Redesigning a Minibinder Against Riboflavin Synthase, One Step at a Time

The target is riboflavin synthase from Archaeoglobus fulgidus, and the binder is a 90-residue minibinder.

Target sequence: MKIGIADTTFSRINMGKIAIDELRKISSIPYERYTVPGIKDLPIAAKKLLEEKGCDIVITLGWVGGTQKDMLSYIVLSMGLVIVQLMTNKHVIDVTIHEDEAEDEKTLMMVAENRVREHVRNAVDLLVNPKRLQKLAGTGQRQGYPDVGPILK

Starting binder sequence: GERRERVVRAVLRGWAAAVRAVDDADDDDEALDSLADAFKAHRDAFRNNEDFREMASPDFEDPDDRLFATVTLARVEYYIGYLDELQRQR

Modelled complex:
Amino acid sequence: MKIGIADTTFSRINMGKIAIDELRKISSIPYERYTVPGIKDLPIAAKKLLEEKGCDIVITLGWVGGTQKDMLSYIVLSMGLVIVQLMTNKHVIDVTIHEDEAEDEKTLMMVAENRVREHVRNAVDLLVNPKRLQKLAGTGQRQGYPDVGPILK
Amino acid sequence: GERRERVVRAVLRGWAAAVRAVDDADDDDEALDSLADAFKAHRDAFRNNEDFREMASPDFEDPDDRLFATVTLARVEYYIGYLDELQRQR
């Protein structure tokens, strides 16, 4: 098995490094990293990792600026990643940091750190421990923010 | 098969047009209007594409091809509605 990690130079946080560090802590699954300039390049990077590099799942690590045009670019990224998943019948985990989701850079760093690490765990669980995901169903898991628990008890 | 390949190419062309609609825009209002137009054109191209309509039919034999066609159209229609709402809020 192999995990693809696609990240960007546009990102202001080295999320690829965070993902690799977390993967090494929790698994022996090898990885393939592919760094591209921006989020519009992530769908082709994911496709290449899945089709050409032998990856069984891909984590895309995107960074989106705070303007409306930047938010529209994310819609296009999201559509591209859906297309890739449907073409390949493999998961692509969209890990995206939006500049406007935090008030300051320190908080944004904390959100990014947690979201990346939690999604690396999700990628590993999808490949080798899907029963753990089943146990967590309905528990309100979040990435980048505290878990919120089930809606009713 | 050849039908799937033709449909995939059409979907990728529509997506590439959406990428250009945002990239080529000079400001937020142009980006919003251009992307909305690109998705509407993409939806209309799918609805007029015989290969796509056949793949999207409820009784199409290959479930993965059916899923590809139905989900891609549903996503485009969802974003058209979302973008229409953003346009109304201006």

Everything below, structures and rankings alike, is a computer model's prediction of binding; nothing has been measured in the lab.

The first step makes two changes on the binder's helix 2: Asp28 to Asn and Leu35 to Phe. The result ranks far worse than the starting design, which stays the reference. In the starting model, Asp28 lies against the target's Gln68 and its side chain hydrogen-bonds to the backbone of the target's Lys69, while Leu35 packs against the target's Leu72 and Val76. With both changes in place, the model no longer settles on a trustworthy arrangement of the two proteins, so no new contacts can be read. One possible reason is that Phe is bulkier than the Leu it replaces, but the pair was changed together and neither can be singled out.

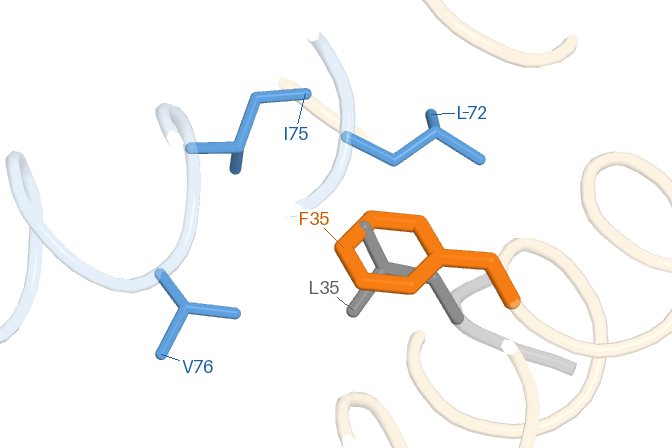
Close-up of Leu35 to Phe near the target's Leu72, Ile75 and Val76, with the old side chain in gray, the new one in orange and the target's residues in blue. These views use one predicted model apiece and draw its polar contacts as dashes; the text follows the consensus of the predictions, so the two can differ.

The next step works on helix 4, with three changes: Leu67 to Val, Arg75 to His and Val76 to Asn. The design ranks worse, and the starting design is kept. Leu67 had packed on the target's Leu86, and Val67 now only grazes it. His75 still reaches the target's Met79 and Val82, just as Arg75 did. Val76 had rested on Met79, but Asn76 holds no lasting contact with the target. Asn is polar where Val is greasy, so it is probably a poorer partner for a methionine, though the three changes can't be separated.

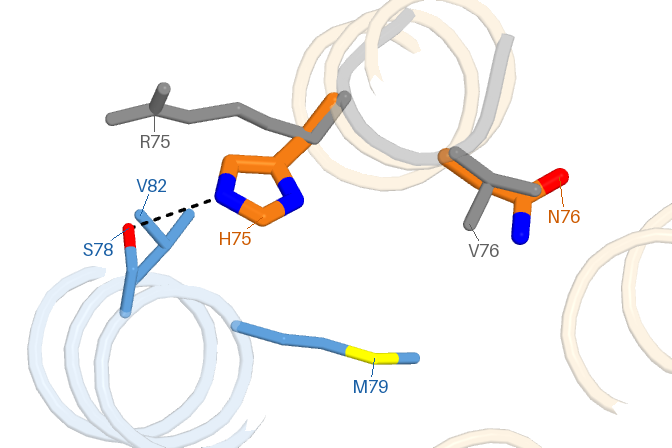
Close-up of Arg75 to His and Val76 to Asn beside the target's Ser78, Met79 and Val82.

Now three changes are made across helices 1 and 2: Asp23 to Glu, Ala31 to Tyr and Phe39 to Tyr. The predicted effect is strongly negative, and the starting design remains the best design so far. Before the changes, Asp23 forms a salt bridge with the target's Lys40, Ala31 sits against the target's Lys69, and Phe39 packs on the target's Ile75. Afterwards the model is unsure how the proteins fit together, and the fate of these contacts is unknown. The swap from tiny Ala to large Tyr may simply ask for more room than this spot offers, but that is an inference from size alone.

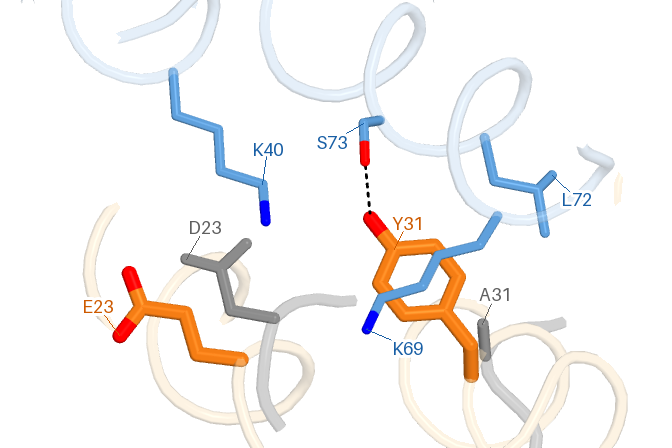
Close-up of Ala31 to Tyr and Asp23 to Glu near the target's Lys40, Lys69, Leu72 and Ser73.

The following step combines Val8 to Ala and Asp23 to Glu, both on helix 1, with Ala25 to Gly in the loop that follows. It ranks worse, so none of the three is carried forward. Glu23 keeps the salt bridge with the target's Lys40 and adds a backbone hydrogen bond to the target's Lys69. Gly25 preserves the backbone hydrogen bond to Lys69 that Ala25 made. The visible loss is at position 8, where Val had packed on the target's Met87 and Ala hardly reaches it. Ala is smaller, so lost greasy contact may explain part of the drop.

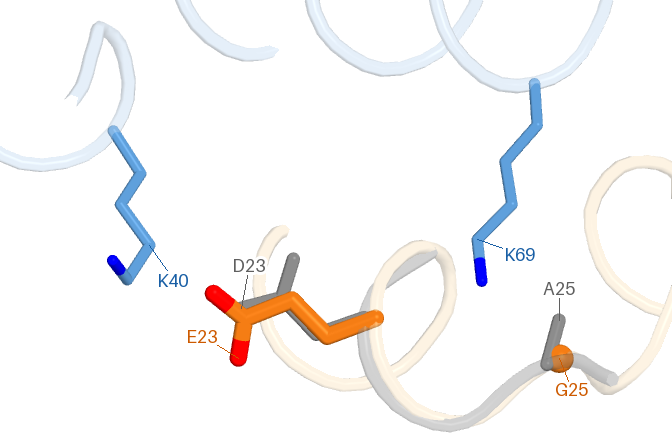
Close-up of Asp23 to Glu and Ala25 to Gly beside the target's Lys40 and Lys69.

Two changes come next, Leu12 to Ile on helix 1 and Val76 to Leu on helix 4. The ranking is about the same, and the starting design is retained. Leu12 packs on the target's Met87, and so does Ile12. Val76 packs on the target's Met79, and so does Leu76. All four side chains are nonpolar and similar in size, which probably explains why the model sees little difference.

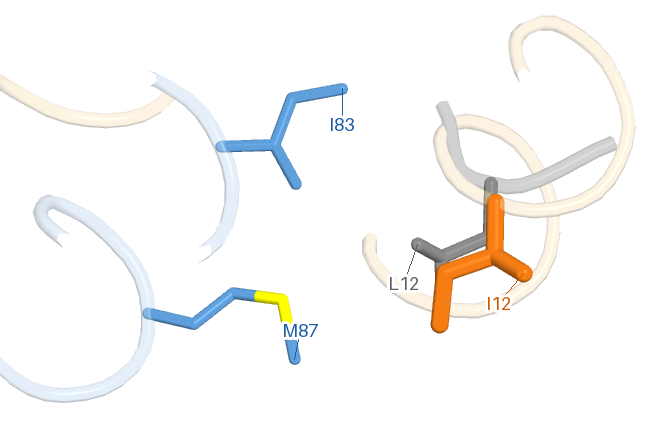
Close-up of Leu12 to Ile near the target's Ile83 and Met87.

On helix 1, Trp15 is changed to Asp and Asp23 to Tyr. This ranks far worse, and the starting design still leads. Trp15 has the widest set of contacts in the starting interface: it packs on the target's Pro43, Val76, Met79, Gly80 and Ile83, and its side chain hydrogen-bonds to the backbone of Val76. Asp23 supplies the salt bridge to the target's Lys40. With both replaced, the model finds no arrangement it can trust. A small, charged Asp can't fill the space of a large aromatic ring among mostly nonpolar residues, and this is a likely cause, although Tyr23 also gives up the negative charge facing Lys40.

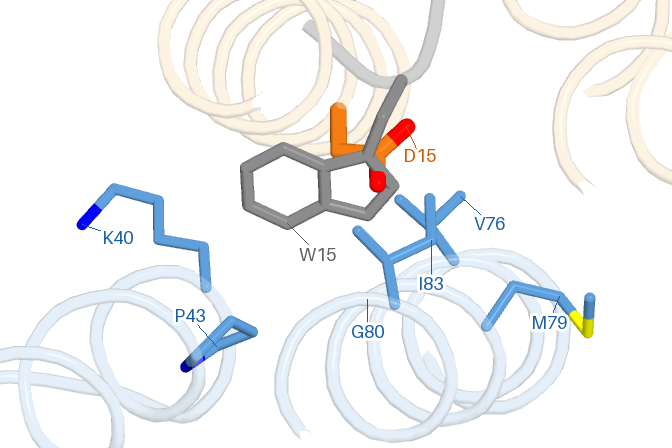
Close-up of Trp15 to Asp near the target's Lys40, Pro43, Val76, Met79, Gly80 and Ile83.

The next three changes are Ala25 to Gly in the loop, and Val71 to Ala and Thr72 to Asp on helix 4. Together they rank far worse, leaving the starting design in place. Gly25 again keeps its backbone hydrogen bond to the target's Lys69. On helix 4, Val71 had packed on the target's Leu86, which Ala71 scarcely meets. Thr72 had packed on the target's Met79, whereas Asp72 makes only a marginal contact with the target's Ile83. Unchanged Leu67 loses its hold on Leu86 as well. A charged Asp is poorly suited to such nonpolar neighbors, which may be part of the problem.

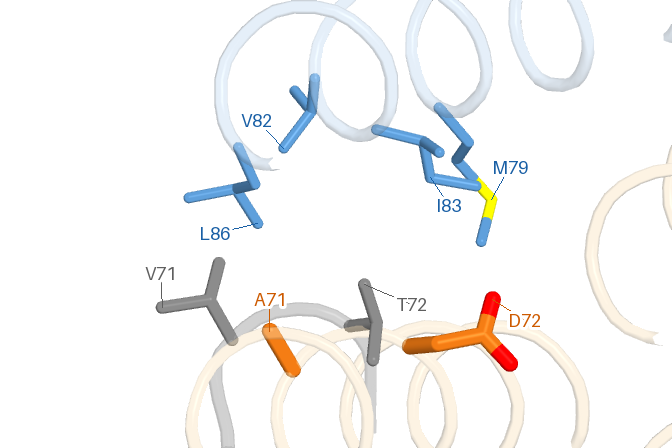
Close-up of Thr72 to Asp and Val71 to Ala beside the target's Met79, Val82, Ile83 and Leu86.

Here Leu35 to Phe on helix 2 is paired with Leu67 to Gln on helix 4. The pair ranks far worse and is set aside in favor of the starting design. The contacts give little warning of this. Phe35 still packs on the target's Leu72 and Val76 and adds Ile75, while Gln67 stays against the target's Leu86. Nearby, Val22 gains a backbone hydrogen bond to the target's Lys69 but leaves Ser73, and Asp28 trades its side-chain hydrogen bond to the Lys69 backbone for a backbone one to Gln68. None of this clearly explains so large a fall.

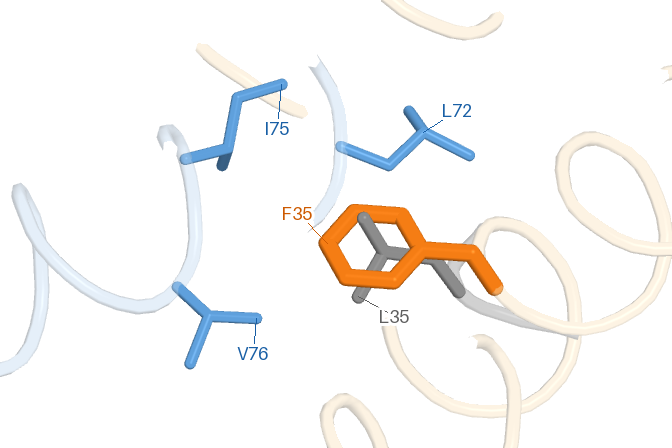
Close-up of Leu35 to Phe near the target's Leu72, Ile75 and Val76.

Helix 4 then receives three changes: Val71 to Trp, Arg75 to Lys and Tyr79 to His. The result ranks worse, so the starting design stands. Trp71 packs on the target's Leu86 as Val71 did. His79 keeps the packing on the target's Ile75 but not the hydrogen bond Tyr79 made to the target's Ser78. Arg75 had lain across the target's Met79 and Val82, and Lys75 makes no stable contact with either. That lost packing is a plausible contributor, since Lys lacks the broad, flat end group of Arg.

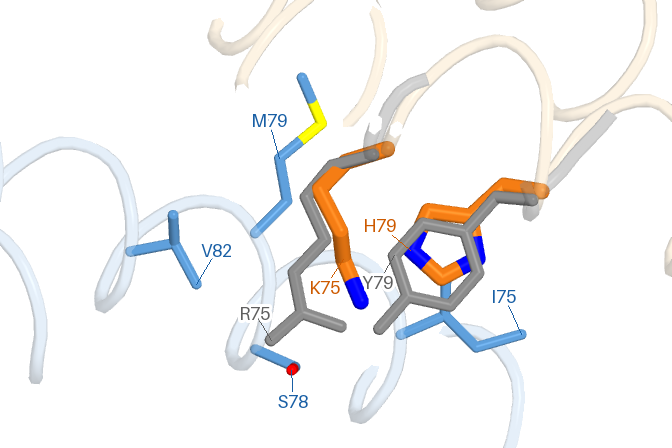
Close-up of Arg75 to Lys and Tyr79 to His beside the target's Ile75, Ser78, Met79 and Val82.

Another step on helix 4 changes Leu67 to Glu and Thr72 to Val. It ranks better than the starting design, and both changes are carried forward. Leu67 had packed on the target's Leu86, but Glu67 has no lasting contact with the target. Thr72 had packed on the target's Met79, and Val72 just brushes Met79 and Leu86. By contacts alone this looks like a loss, so they do not explain the gain, and nothing here shows which of the two changes is responsible.

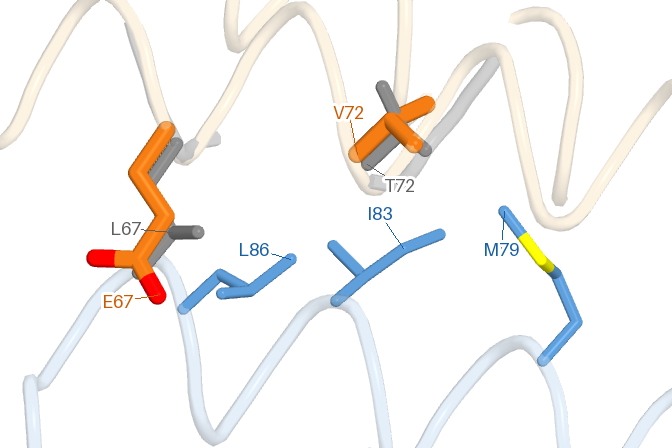
Close-up of Thr72 to Val and Leu67 to Glu near the target's Met79, Ile83 and Leu86.

Building on Glu67 and Val72, the next step changes Tyr82 to Ala and Leu86 to Val, both on the binder's helix 4. The predicted effect is negative, and neither is kept. Tyr82 packs on the target's Ile75, and Ala82 has no steady contact at all. The binder's Leu86 was only at the fringe of the interface, near the target's Leu72, and Val86 is equally marginal near Gln68. The likelier cause is Ala82, too small to replace the contact of a large aromatic ring.

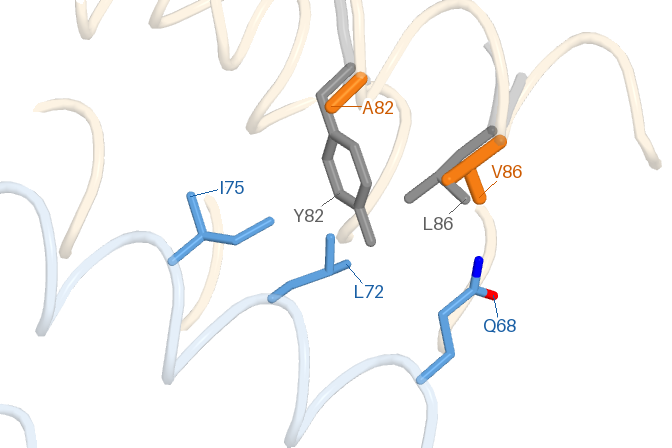
Close-up of Leu86 to Val and Tyr82 to Ala beside the target's Gln68, Leu72 and Ile75.

Three changes follow: Ala25 to Gly in the loop, Leu32 to Met on helix 2 and Phe68 to Met on helix 4. This ranks worse, and the design with Glu67 and Val72 remains the best design so far. Gly25 holds the backbone hydrogen bond to the target's Lys69, and Met68 packs on the target's Leu86 and Met87 just as Phe68 did. Trp15 even picks up the target's Ile44. The clearest shift is at position 32, where Leu had packed on the target's Leu72 and Met turns to Gln68 instead. Exchanging a nonpolar partner for a polar one may cost something, but the three changes remain entangled.

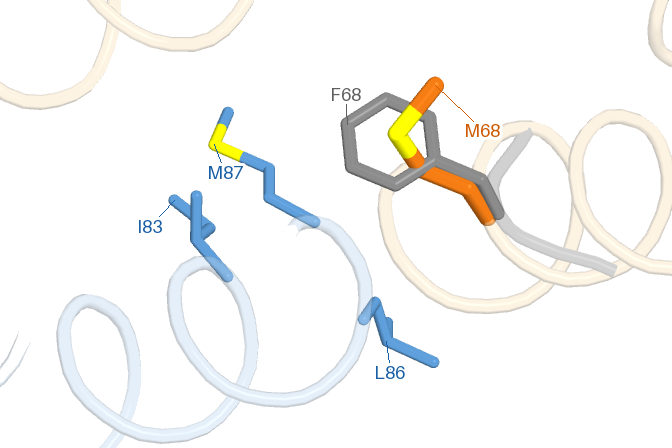
Close-up of Phe68 to Met near the target's Ile83, Leu86 and Met87.

The next three changes are Val8 to Glu and Ala18 to Leu on helix 1, and Tyr79 to Phe on helix 4. They rank better as a set, and all three join Glu67 and Val72 in the best design so far. Glu8 still packs on the target's Met87. Ala18 had barely met the target's Val76, while Leu18 packs firmly on it. Phe79 gives up the hydrogen bond to the target's Ser78 but keeps Ile75 and adds Met79. Trp15 also gains the target's Ile44. More nonpolar contact from Leu18 and Phe79 is a reasonable explanation, though no single change can claim the gain.

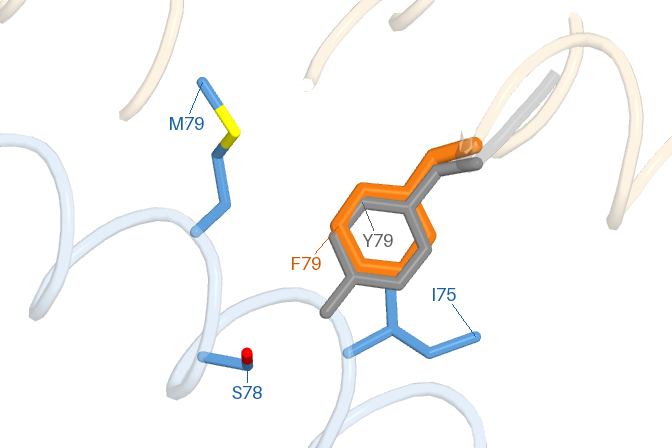
Close-up of Tyr79 to Phe beside the target's Ile75, Ser78 and Met79.

From this design, Trp15 is changed to Phe on helix 1, and Asp64 to Leu and Tyr82 to Val on helix 4. The ranking hardly moves, and the existing design is kept. Phe15 still packs on the target's Pro43, Val76, Gly80 and Ile83, but loses Ile44, Met79 and the hydrogen bond to the Val76 backbone. Position 64 touches nothing on the target before or after. Val82 only skims the target's Ile75, where Tyr82 had packed. Elsewhere Leu18 gains Met79 and Phe79 gains Ser78, so new contacts may offset the lost ones.

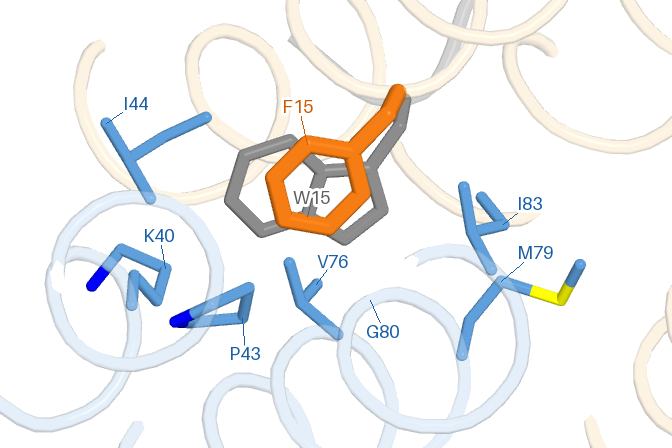
Close-up of Trp15 to Phe near the target's Lys40, Pro43, Ile44, Val76, Met79, Gly80 and Ile83.

Val22 to Ile on helix 1 and Phe68 to Tyr on helix 4 are tried together. The pair ranks worse and is not adopted. Ile22 keeps the backbone hydrogen bond to the target's Lys69 and the packing on Lys69 and Leu72, exchanging Ser73 for Lys40. Tyr68 sits on the target's Leu86 and Met87 as Phe68 did. With so little altered, the contacts leave the drop unexplained.

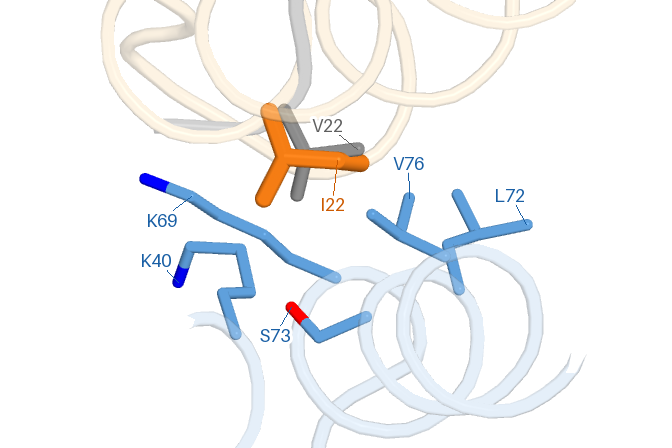
Close-up of Val22 to Ile beside the target's Lys40, Lys69, Leu72, Ser73 and Val76.

Leu12 to Phe on helix 1, Ala31 to Val on helix 2 and Phe68 to Tyr on helix 4 form the next step. It ranks far worse, and the best design so far is unchanged. Leu12 had packed on the target's Met87, but Phe12 leaves it for Ile44. Val31 keeps the target's Lys69 and adds Leu72, while Val22 lets go of Leu72. Tyr68 again holds Leu86 and Met87. Phe may be too bulky to sit where Leu12 did, though the other two changes could also contribute.

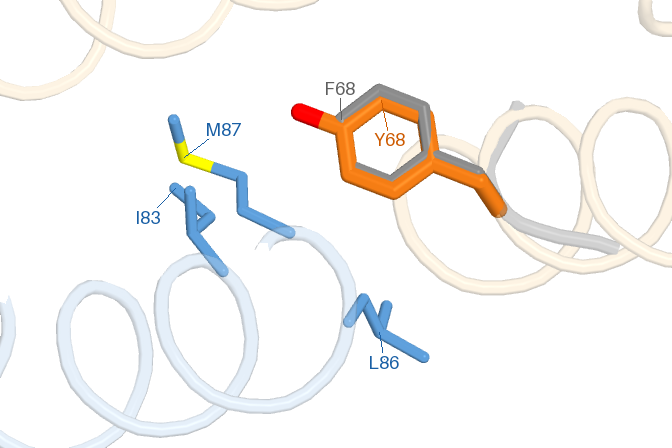
Close-up of Phe68 to Tyr near the target's Ile83, Leu86 and Met87.

Another step changes Leu35 to Lys on helix 2 and Arg75 to Leu on helix 4. The predicted effect is strongly negative, and neither change is accepted. Leu35 packs on the target's Leu72 and Val76, and Arg75 on the target's Met79 and Val82. With both replaced, the model can't place the binder with any confidence. Putting a charged Lys against two nonpolar residues is a probable cause, but the loss of Arg75 is not ruled out.

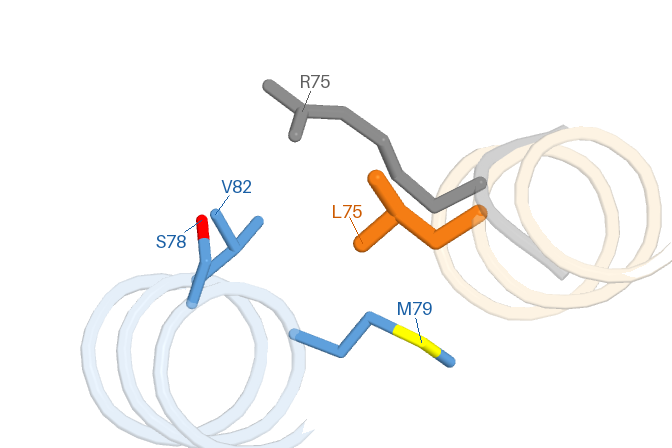
Close-up of Arg75 to Leu beside the target's Ser78, Met79 and Val82.

The overall best is therefore the design carrying Glu8, Leu18, Glu67, Val72 and Phe79. It ranks far better than the starting design, and its predicted interface is a confident one.

Final binder sequence: GERRERVERAVLRGWAALVRAVDDADDDDEALDSLADAFKAHRDAFRNNEDFREMASPDFEDPDDREFATVVLARVEYFIGYLDELQRQR

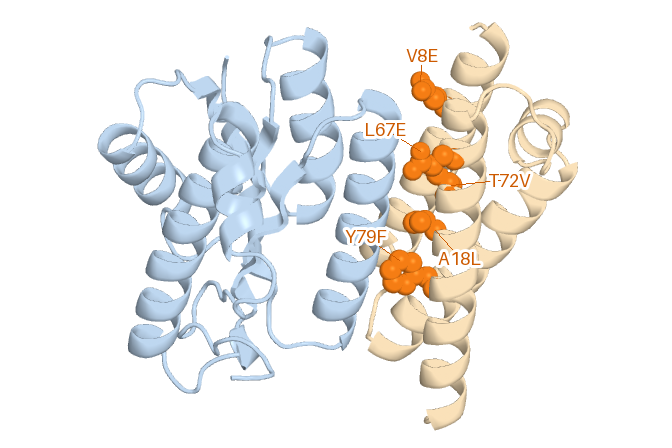
The whole final complex, with the target in pale blue, the binder in pale orange and the side chains that differ from the start as orange spheres.

What the predictions favor for this target is a largely nonpolar binder face with a few polar contacts at its edge. Position 15 is central: it wants a large aromatic, with Trp and Phe ranking alike in the combinations tried, and the step that put Asp there fell far. Position 12 suits a medium-sized aliphatic such as Leu or Ile. Position 35 seems to want Leu, since every step with Phe or Lys there ranked far worse. Leu18 and Phe79 belong to the best design and add nonpolar contact with the target's Val76 and Met79.

At the edge, Asp23 lies beside the target's Lys40, and Asp28 hydrogen-bonds to the Lys69 backbone; no step that altered either one ranked better. Arg75 is worth keeping, as His, Lys and Leu all came with lower rankings. Small Ala31 also looks preferable to Tyr or Val. Position 67 is a caution against counting contacts, because Glu there touches nothing steadily yet belongs to the best design.

The things to avoid are charge in the nonpolar center, small residues where a larger one fills space, and extra bulk at tight positions. Most changes were tested in groups, so these are leanings rather than rules, and only experiments could show whether any of these designs binds.